# Nanobody substitutions against a DinB-like domain-containing protein

The target was a DinB-like domain-containing protein from a Heimdallarchaeota archaeon.

Target sequence: MTEEIKKNAGITQNLQFLFGQLEETRGRLLNLLSKIPEEIIDKTPDDKSIESIATLLDHIAAVEWSWIFEDIDGEKMGEEWKYAFALRSWSEVKQRTGKSLSFYLDQLNKVRKQIITRITKMNQDDRERIVGQEKQKYTIEWILYHLNHHEAQHHGQISILNRLFNENS

Starting nanobody, numbered sequentially along the chain: QVQLVESGGGLVQAGGSLRLSCAASGITFYRDIVGWYRQAPGKERELVAGILSRNRFTYYADSVKGRFTISRDNAKNTVYLQMNSLKPEDTAVYYCAARGVDDPRTEYWGQGTQVTVSS

The two are predicted to dock like this:
Amino acid sequence: MTEEIKKNAGITQNLQFLFGQLEETRGRLLNLLSKIPEEIIDKTPDDKSIESIATLLDHIAAVEWSWIFEDIDGEKMGEEWKYAFALRSWSEVKQRTGKSLSFYLDQLNKVRKQIITRITKMNQDDRERIVGQEKQKYTIEWILYHLNHHEAQHHGQISILNRLFNENS
Amino acid sequence: QVQLVESGGGLVQAGGSLRLSCAASGITFYRDIVGWYRQAPGKERELVAGILSRNRFTYYADSVKGRFTISRDNAKNTVYLQMNSLKPEDTAVYYCAARGVDDPRTEYWGQGTQVTVSS
Repeated sequence: MTEEIKKNAGITQNLQFLFGQLEETRGRLLNLLSKIPEEIIDKTPDDKSIESIATLLDHIAAVEWSWIFEDIDGEKMGEEWKYAFALRSWSEVKQRTGKSLSFYLDQLNKVRKQIITRITKMNQDDRERIVGQEKQKYTIEWILYHLNHHEAQHHGQISILNRLFNENS
Repeated sequence: QVQLVESGGGLVQAGGSLRLSCAASGITFYRDIVGWYRQAPGKERELVAGILSRNRFTYYADSVKGRFTISRDNAKNTVYLQMNSLKPEDTAVYYCAARGVDDPRTEYWGQGTQVTVSS
């Protein structure tokens, strides 16, 4: 059976493949998360080489929101997201802990609904828009590609953490 | 090639102020985490202040809260550390470091600038 990218009639033809890739990647992430026991989502390796599953889920949502609403629309993220960006080198910055897996799934879902609404409103001028500064310029197509790559990379890290900490894996 | 160049260090009396600069070439600060670190003789390097370039979230070590302010000037591709009410224990070599926000990237460090606070 040939793999097929999911389509959305509210999105222009040129963005349909990128949107479909985002949805396929999210489906794979959600399938992985359905197998992860609640008690391991705040665990980190002793060497701190990877953040916790919970922190990576915060990070996925925050990066997705930031690219679409800060970089494209010029909005500013609220302070509640500060935990999502201080990865690896900033051990003194506390990570969010003690939340349920459903908290992070709800957060991912809320952000993705906002993204879908925004993408559905994009016209040809939006698609041709270039965002960024001077030597760091990005098209809307590149941003959607990047969000797909970013989530897939962190899916791989979450899979590794599940293997490390899940006694039933 | 990426270079980070610190400047603005020097000798200052306790209670005084200095402004450190971290100018980048070969990279444009956009979605980068930029941190100021310091290392006093015989001590480990410690994170003093940090800024997430795009989101403007900041971090300060407890020892510098209320005295130090990190900021950025995207037009000059430069991050600043304003250091007020300086104390002798702030004496150290100060380093600038940068990395990408979304994913780990090669971490870049400057050569450091000396700050000496006399009593």

Every structure and effect described here was computed rather than measured.

## Around the target's Phe85 and Trp90

Trial 1 changed the nanobody's leucine 52 to asparagine and arginine 99 to lysine, leaving predicted binding about the same. Leu52, in CDR2, had packed against the target's Phe85, which the polar asparagine only grazed. In CDR3, neither basic side chain at 99 made much contact. The starting design remained the current lead.

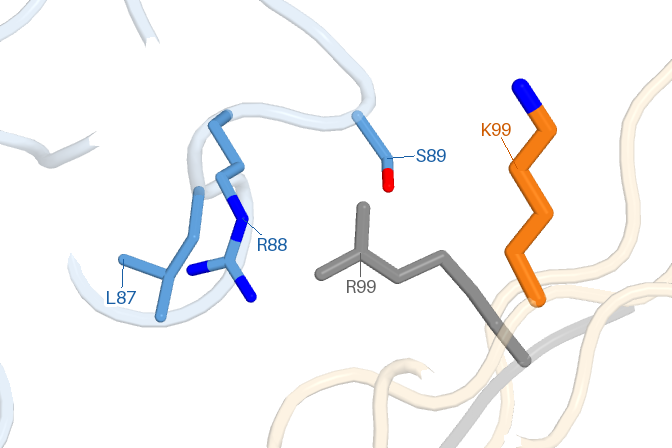
Arginine 99 to lysine beside target Leu87, Arg88 and Ser89, with the old side chain gray, the new one orange and target residues blue. Only one of the repeated predictions is pictured each time, with dashes for its possible hydrogen bonds; a bond that most other predictions lack is treated as absent in the text.

Trial 2 combined phenylalanine 29 to methionine, asparagine 55 to lysine, phenylalanine 57 to leucine and aspartate 102 to threonine. The modelled interface deteriorated sharply, leaving no reliable pose, and the set was discarded. Phe29 had made little contact, but Asn55 had hydrogen-bonded to target Glu70, and Phe57 had covered target Met77, Gly78, Glu79, Lys82 and Phe85. Asp102 had bonded to the target's Trp67 and His146 and, through its backbone, to His59 and His150. No single substitution could be blamed.

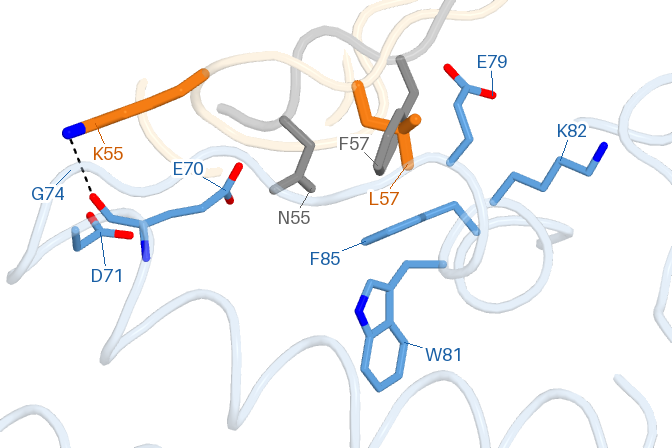
Phenylalanine 57 to leucine and asparagine 55 to lysine, with target Glu70, Glu79, Lys82 and Phe85.

In trial 3, glycine 50 to isoleucine with arginine 99 to glutamate made little difference to the modelled interface. Both new side chains packed against the target's Trp90, and Glu99 hydrogen-bonded to it. The nanobody's framework residue Tyr37 lost its own bond to that ring, perhaps offsetting the gain. Neither substitution was kept.

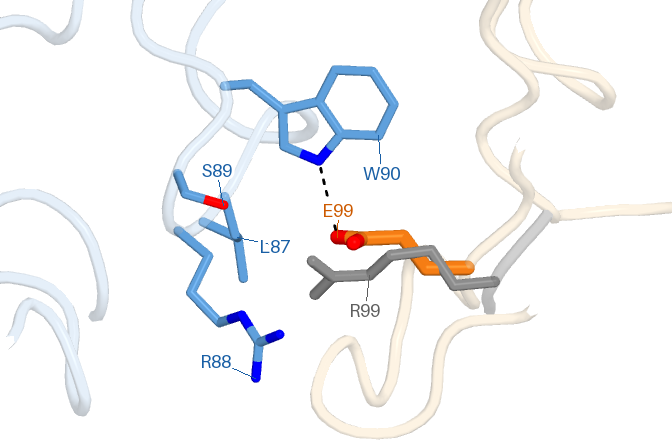
Arginine 99 to glutamate near target Arg88, Ser89 and Trp90.

Trial 4, phenylalanine 29 to asparagine with isoleucine 51 to histidine, was predicted to weaken binding severely and was dropped. No dependable pose emerged, although the original residues had only brushed target Gln133 and Trp90, respectively. These positions usually face a nanobody's core, so polar replacements may have unsettled the loops.

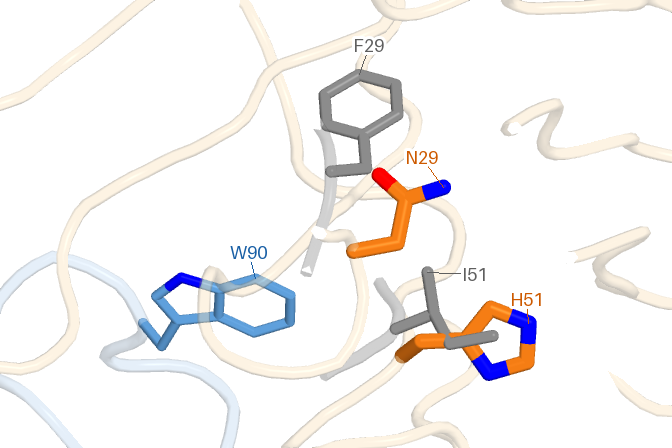
Phenylalanine 29 to asparagine and isoleucine 51 to histidine, with target Trp90.

## The target's Glu70 and Asp71

The modelled interface deteriorated in trial 5, which changed tyrosine 30 to lysine and isoleucine 33 to glycine in CDR1. Tyr30 had hydrogen-bonded to the target's Asp71 and lain against its Gly132, Gln133 and Tyr138. Lysine made almost no contact, despite a charge suited to Asp71, and glycine gave up Ile33's packing on target Trp90. The pose shifted, plausibly because two supports had gone, and the current lead stood.

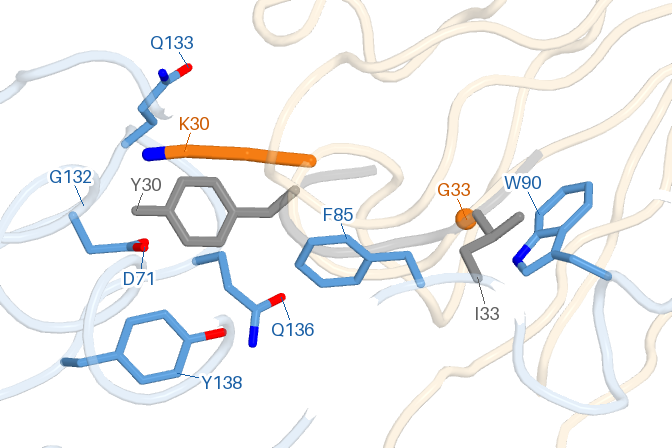
Tyrosine 30 to lysine and isoleucine 33 to glycine, with target Asp71, Trp90, Gln133 and Tyr138.

Trial 6 changed arginine 54 to lysine and proline 104 to threonine, and was predicted to strengthen binding. The contacts did not readily explain this. Lys54 lacked the arginine's salt bridge to target Asp71 and its bond to the Glu70 backbone, while Thr104, like the proline, scarcely met the target. Elsewhere, the nanobody's Tyr37 gained a bond to the target's Ser89 backbone, and its Tyr59 reached target Tyr83. This design became the current lead.

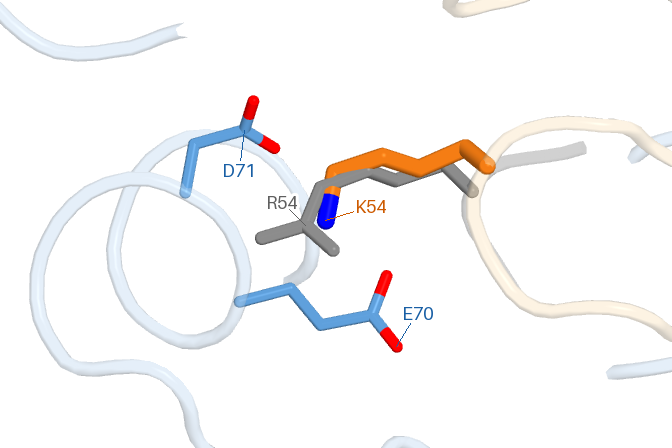
Arginine 54 to lysine beside target Glu70 and Asp71.

Tyrosine 30 to asparagine with arginine 99 to lysine, in trial 7, weakened predicted binding and was rejected. The short amide reproduced neither the ring's broad packing nor its bond to target Asp71. Lys99 gained a bond to the target's Ser89 backbone, but the nanobody's Asp102 lost several contacts. Together with trial 5, this suggested that position 30 needed its ring.

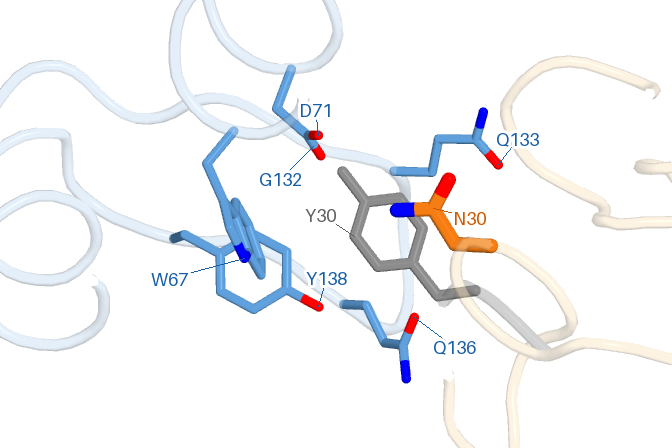
Tyrosine 30 to asparagine among target Trp67, Asp71, Gln136 and Tyr138.

## The target surface from Met77 to Val93

Trial 8 changed isoleucine 33 to valine and tyrosine 59 to phenylalanine, with no appreciable effect on predicted binding. Val33 still packed against the target's Trp90. Phe59 lost the tyrosine's hydrogen bond to the target's Lys82 backbone and some packing, but stayed on Trp90 and Val93. Preserving this hydrophobic contact appeared sufficient. The current lead was unchanged.

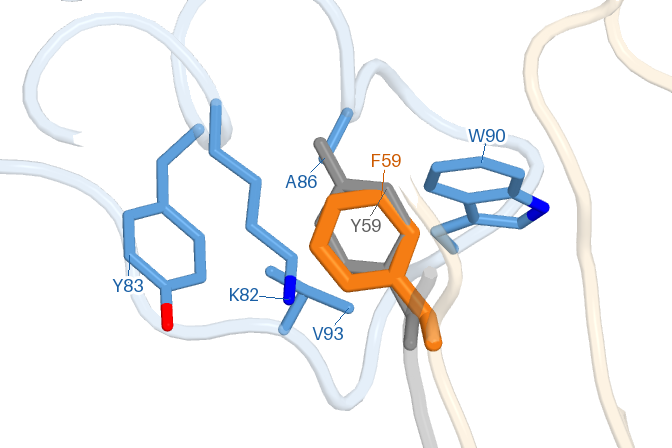
Tyrosine 59 to phenylalanine with target Lys82, Trp90 and Val93.

With phenylalanine 57 to leucine and arginine 99 to lysine in trial 9, the modelled interface deteriorated, so neither was adopted. Leu57 retained target Glu79 and Lys82 but lost Met77, Gly78 and Phe85. Lys99 bonded to the target's Leu87 backbone while remaining near the like-charged Arg88. The loss of a broad, flat ring seemed the likelier cause.

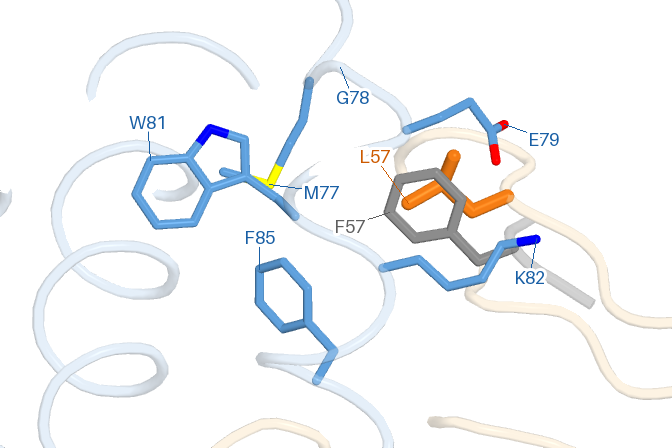
Phenylalanine 57 to leucine against target Met77, Glu79, Lys82 and Phe85.

## CDR1 beside the target's Trp67 and Tyr138

Trial 10 paired arginine 31 to tyrosine with leucine 52 to isoleucine and was predicted to weaken binding. Arg31 had packed on target Trp67, hydrogen-bonded to Ser66 and formed a salt bridge with Asp71. Tyr31 instead took up contacts with the target's Asp71, Gly132 and Tyr138 that the neighbouring Tyr30 lost, suggesting competition between the rings. Ile52 kept target Phe85 and added Trp90, but the pair was set aside.

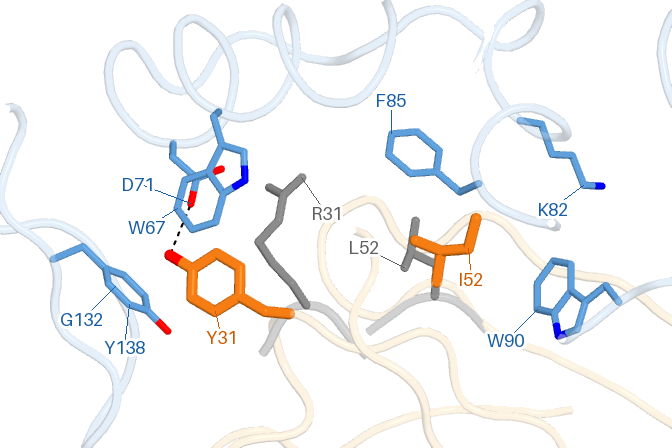
Arginine 31 to tyrosine and leucine 52 to isoleucine, with target Trp67, Asp71, Phe85 and Tyr138.

In trial 11, arginine 31 to tyrosine with arginine 99 to lysine greatly weakened predicted binding and was also discarded. Tyr31 now packed only on the target's Trp67, with nothing replacing the bonds to Ser66 and Asp71. Lys99 rested on target Ser89, while the nanobody's Tyr37 and Tyr59 lost bonds to the target backbone. The two trials together pointed to tyrosine fitting poorly at 31.

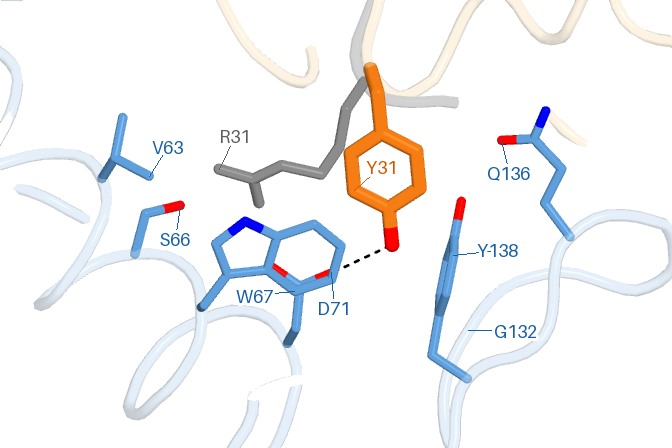
Arginine 31 to tyrosine near target Ser66, Trp67 and Asp71.

The modelled interface held roughly level in trial 12, which changed arginine 31 to histidine and arginine 99 to glutamine. His31 packed on target Trp67 and hydrogen-bonded to Asp71 and Tyr138, while the nanobody's Tyr30 kept its own Asp71 bond. Gln99 bonded to target Trp90. A salt bridge at 31 thus seemed dispensable when a smaller polar ring stood in. The current lead was retained.

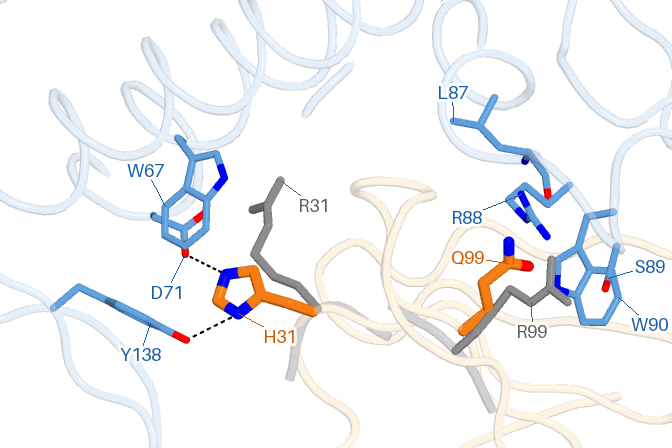
Arginine 31 to histidine and arginine 99 to glutamine, with target Trp67, Asp71, Trp90 and Tyr138.

## Where CDR2 and CDR3 meet the target

Trial 13, leucine 52 to phenylalanine with phenylalanine 57 to valine, was predicted to weaken binding and was not kept. Phe52 left the target's Phe85 and merely grazed Trp90. Val57 made no lasting contact, and the nanobody's Thr58 and Tyr59 lost their bonds to target Lys82. As in trial 9, a smaller side chain at 57 appeared unable to span this surface.

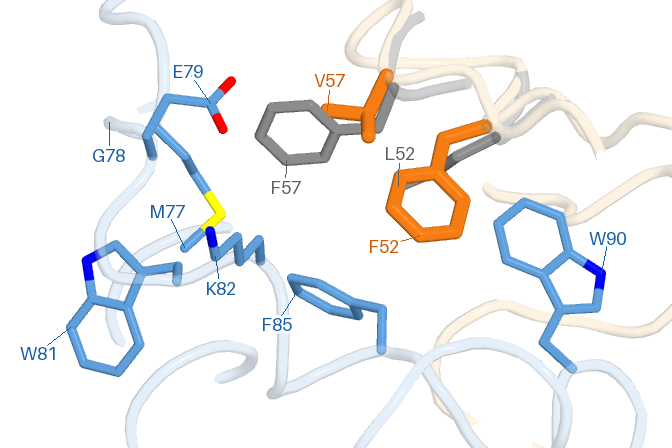
Phenylalanine 57 to valine and leucine 52 to phenylalanine, with target Met77, Lys82, Phe85 and Trp90.

Leucine 52 to asparagine with valine 101 to isoleucine improved the modelled interface in trial 14 and became the current lead. Asn52 again had little contact with the target's Phe85, whereas Ile101 packed on it as valine had, and the nanobody's Asp102 gained packing on target Trp67. Isoleucine's extra carbon may have fitted the ring better, although it was never tested alone.

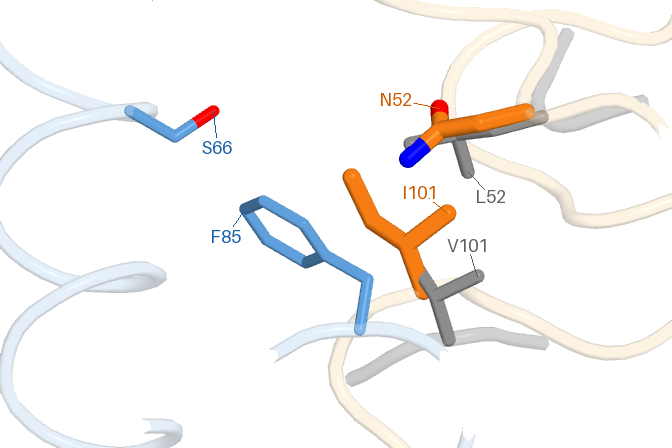
Valine 101 to isoleucine and leucine 52 to asparagine, with target Ser66 and Phe85.

Trial 15 combined aspartate 32 to lysine, serine 53 to threonine, lysine 54 to arginine and arginine 99 to lysine. It was predicted to strengthen binding, and all four passed into the current lead. Lys54 had by then formed a salt bridge with target Asp71; arginine kept it and added a bond to the Glu70 backbone. The other three made little or no contact. The nanobody's Thr28 gained a bond to target Gln136, while its Asp103 lost a salt bridge with target Arg88. The gain could not be assigned to one substitution.

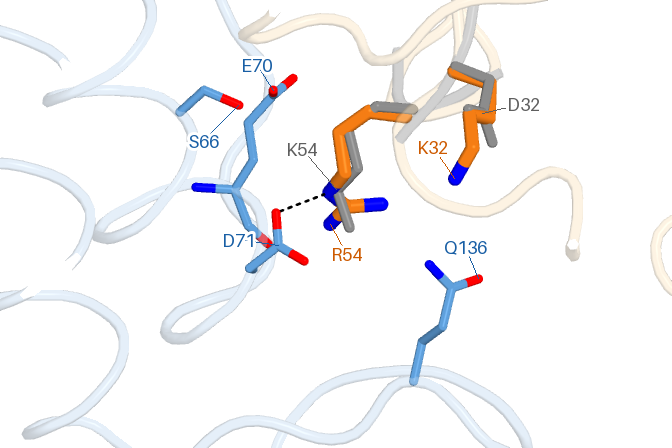
Lysine 54 to arginine and aspartate 32 to lysine, with target Glu70, Asp71 and Gln136.

## The target's Lys82 and Arg88

In trial 16, tyrosine 59 to glutamate with threonine 104 to arginine made the modelled interface deteriorate, and the current lead stayed. Glu59 formed a salt bridge with target Lys82 but lost packing on Tyr83, Ala86 and Val93. Thr104 had come to pack on the target's Leu87 and His154 and bond to Arg88 and Gln157. Arg104 exchanged these for a salt bridge with target Glu51 and lay near the like-charged Arg88. Two new ion pairs apparently could not replace a close fit.

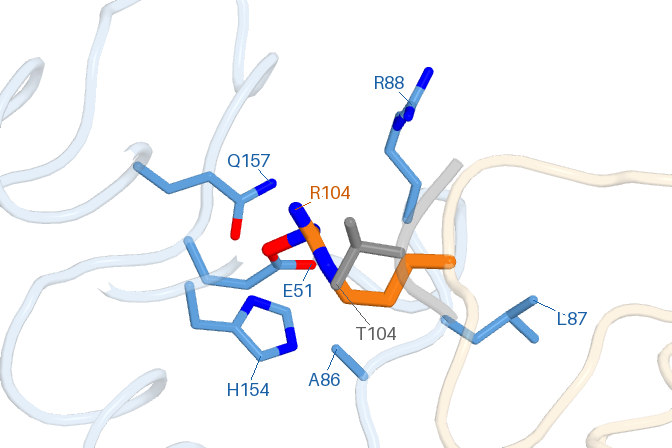
Threonine 104 to arginine among target Glu51, Arg88, His154 and Gln157.

Predicted binding weakened markedly in trial 17, which changed asparagine 52 to serine and tyrosine 59 to arginine. Ser52, like asparagine, hardly engaged the target. Arg59 still lay against target Lys82, Trp90 and Val93, but lost Tyr83, Ala86 and the Lys82 backbone bond. A positive charge beside a lysine and a hydrophobic patch was probably unfavourable. Both substitutions were rejected.

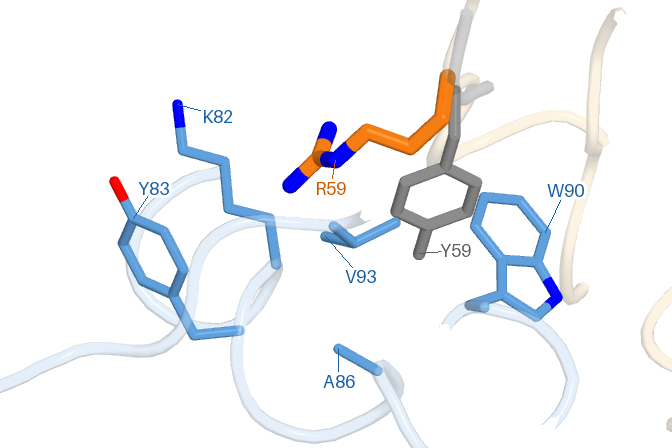
Tyrosine 59 to arginine with target Lys82, Tyr83, Trp90 and Val93.

## What the target asks of a binder

The best design came from trial 15 and was predicted to bind far more strongly than the start, with a confidently modelled interface. It carried Lys32, Asn52, Thr53, Lys99, Ile101 and Thr104, with position 54 restored to arginine.

Final sequence: QVQLVESGGGLVQAGGSLRLSCAASGITFYRKIVGWYRQAPGKERELVAGINTRNRFTYYADSVKGRFTISRDNAKNTVYLQMNSLKPEDTAVYYCAAKGIDDTRTEYWGQGTQVTVSS

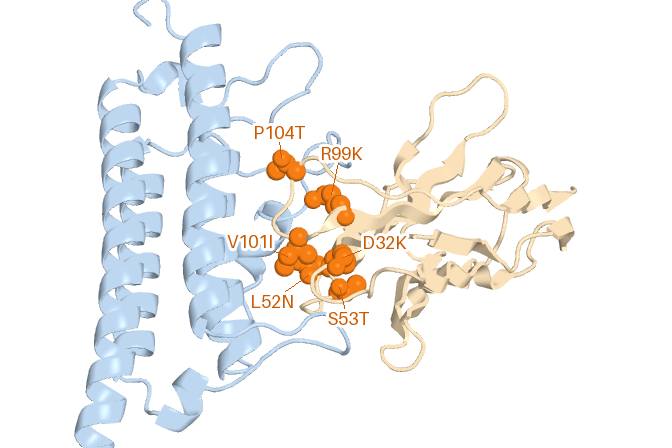
The final complex, with the target pale blue, the nanobody pale orange and side chains differing from the start as orange spheres.

The predictions favoured aromatic rings at three nanobody positions: tyrosine at 30 between target Asp71 and Tyr138, phenylalanine at 57 over target Met77 to Lys82, and tyrosine or phenylalanine at 59 on target Trp90 and Val93. Branched hydrophobic side chains at 33 and 101 suited the target's Trp90 and Phe85, supported by framework Tyr37 and Leu47.

The target's acidic Glu70 and Asp71 were best served by hydrogen-bond donors: arginine or histidine at 31, arginine or lysine at 54, and asparagine at 55. In CDR3, the models favoured keeping Asp102 among the target's histidines and a small polar threonine at 104. Position 99 accepted varied side chains.

Since substitutions always came in groups, the cautions were inferences. The predictions argued against losing the rings at 30 and 57, placing tyrosine at 31, putting a charge at 59 or arginine at 104, stripping the side chain from 33, and making 29 and 51 polar.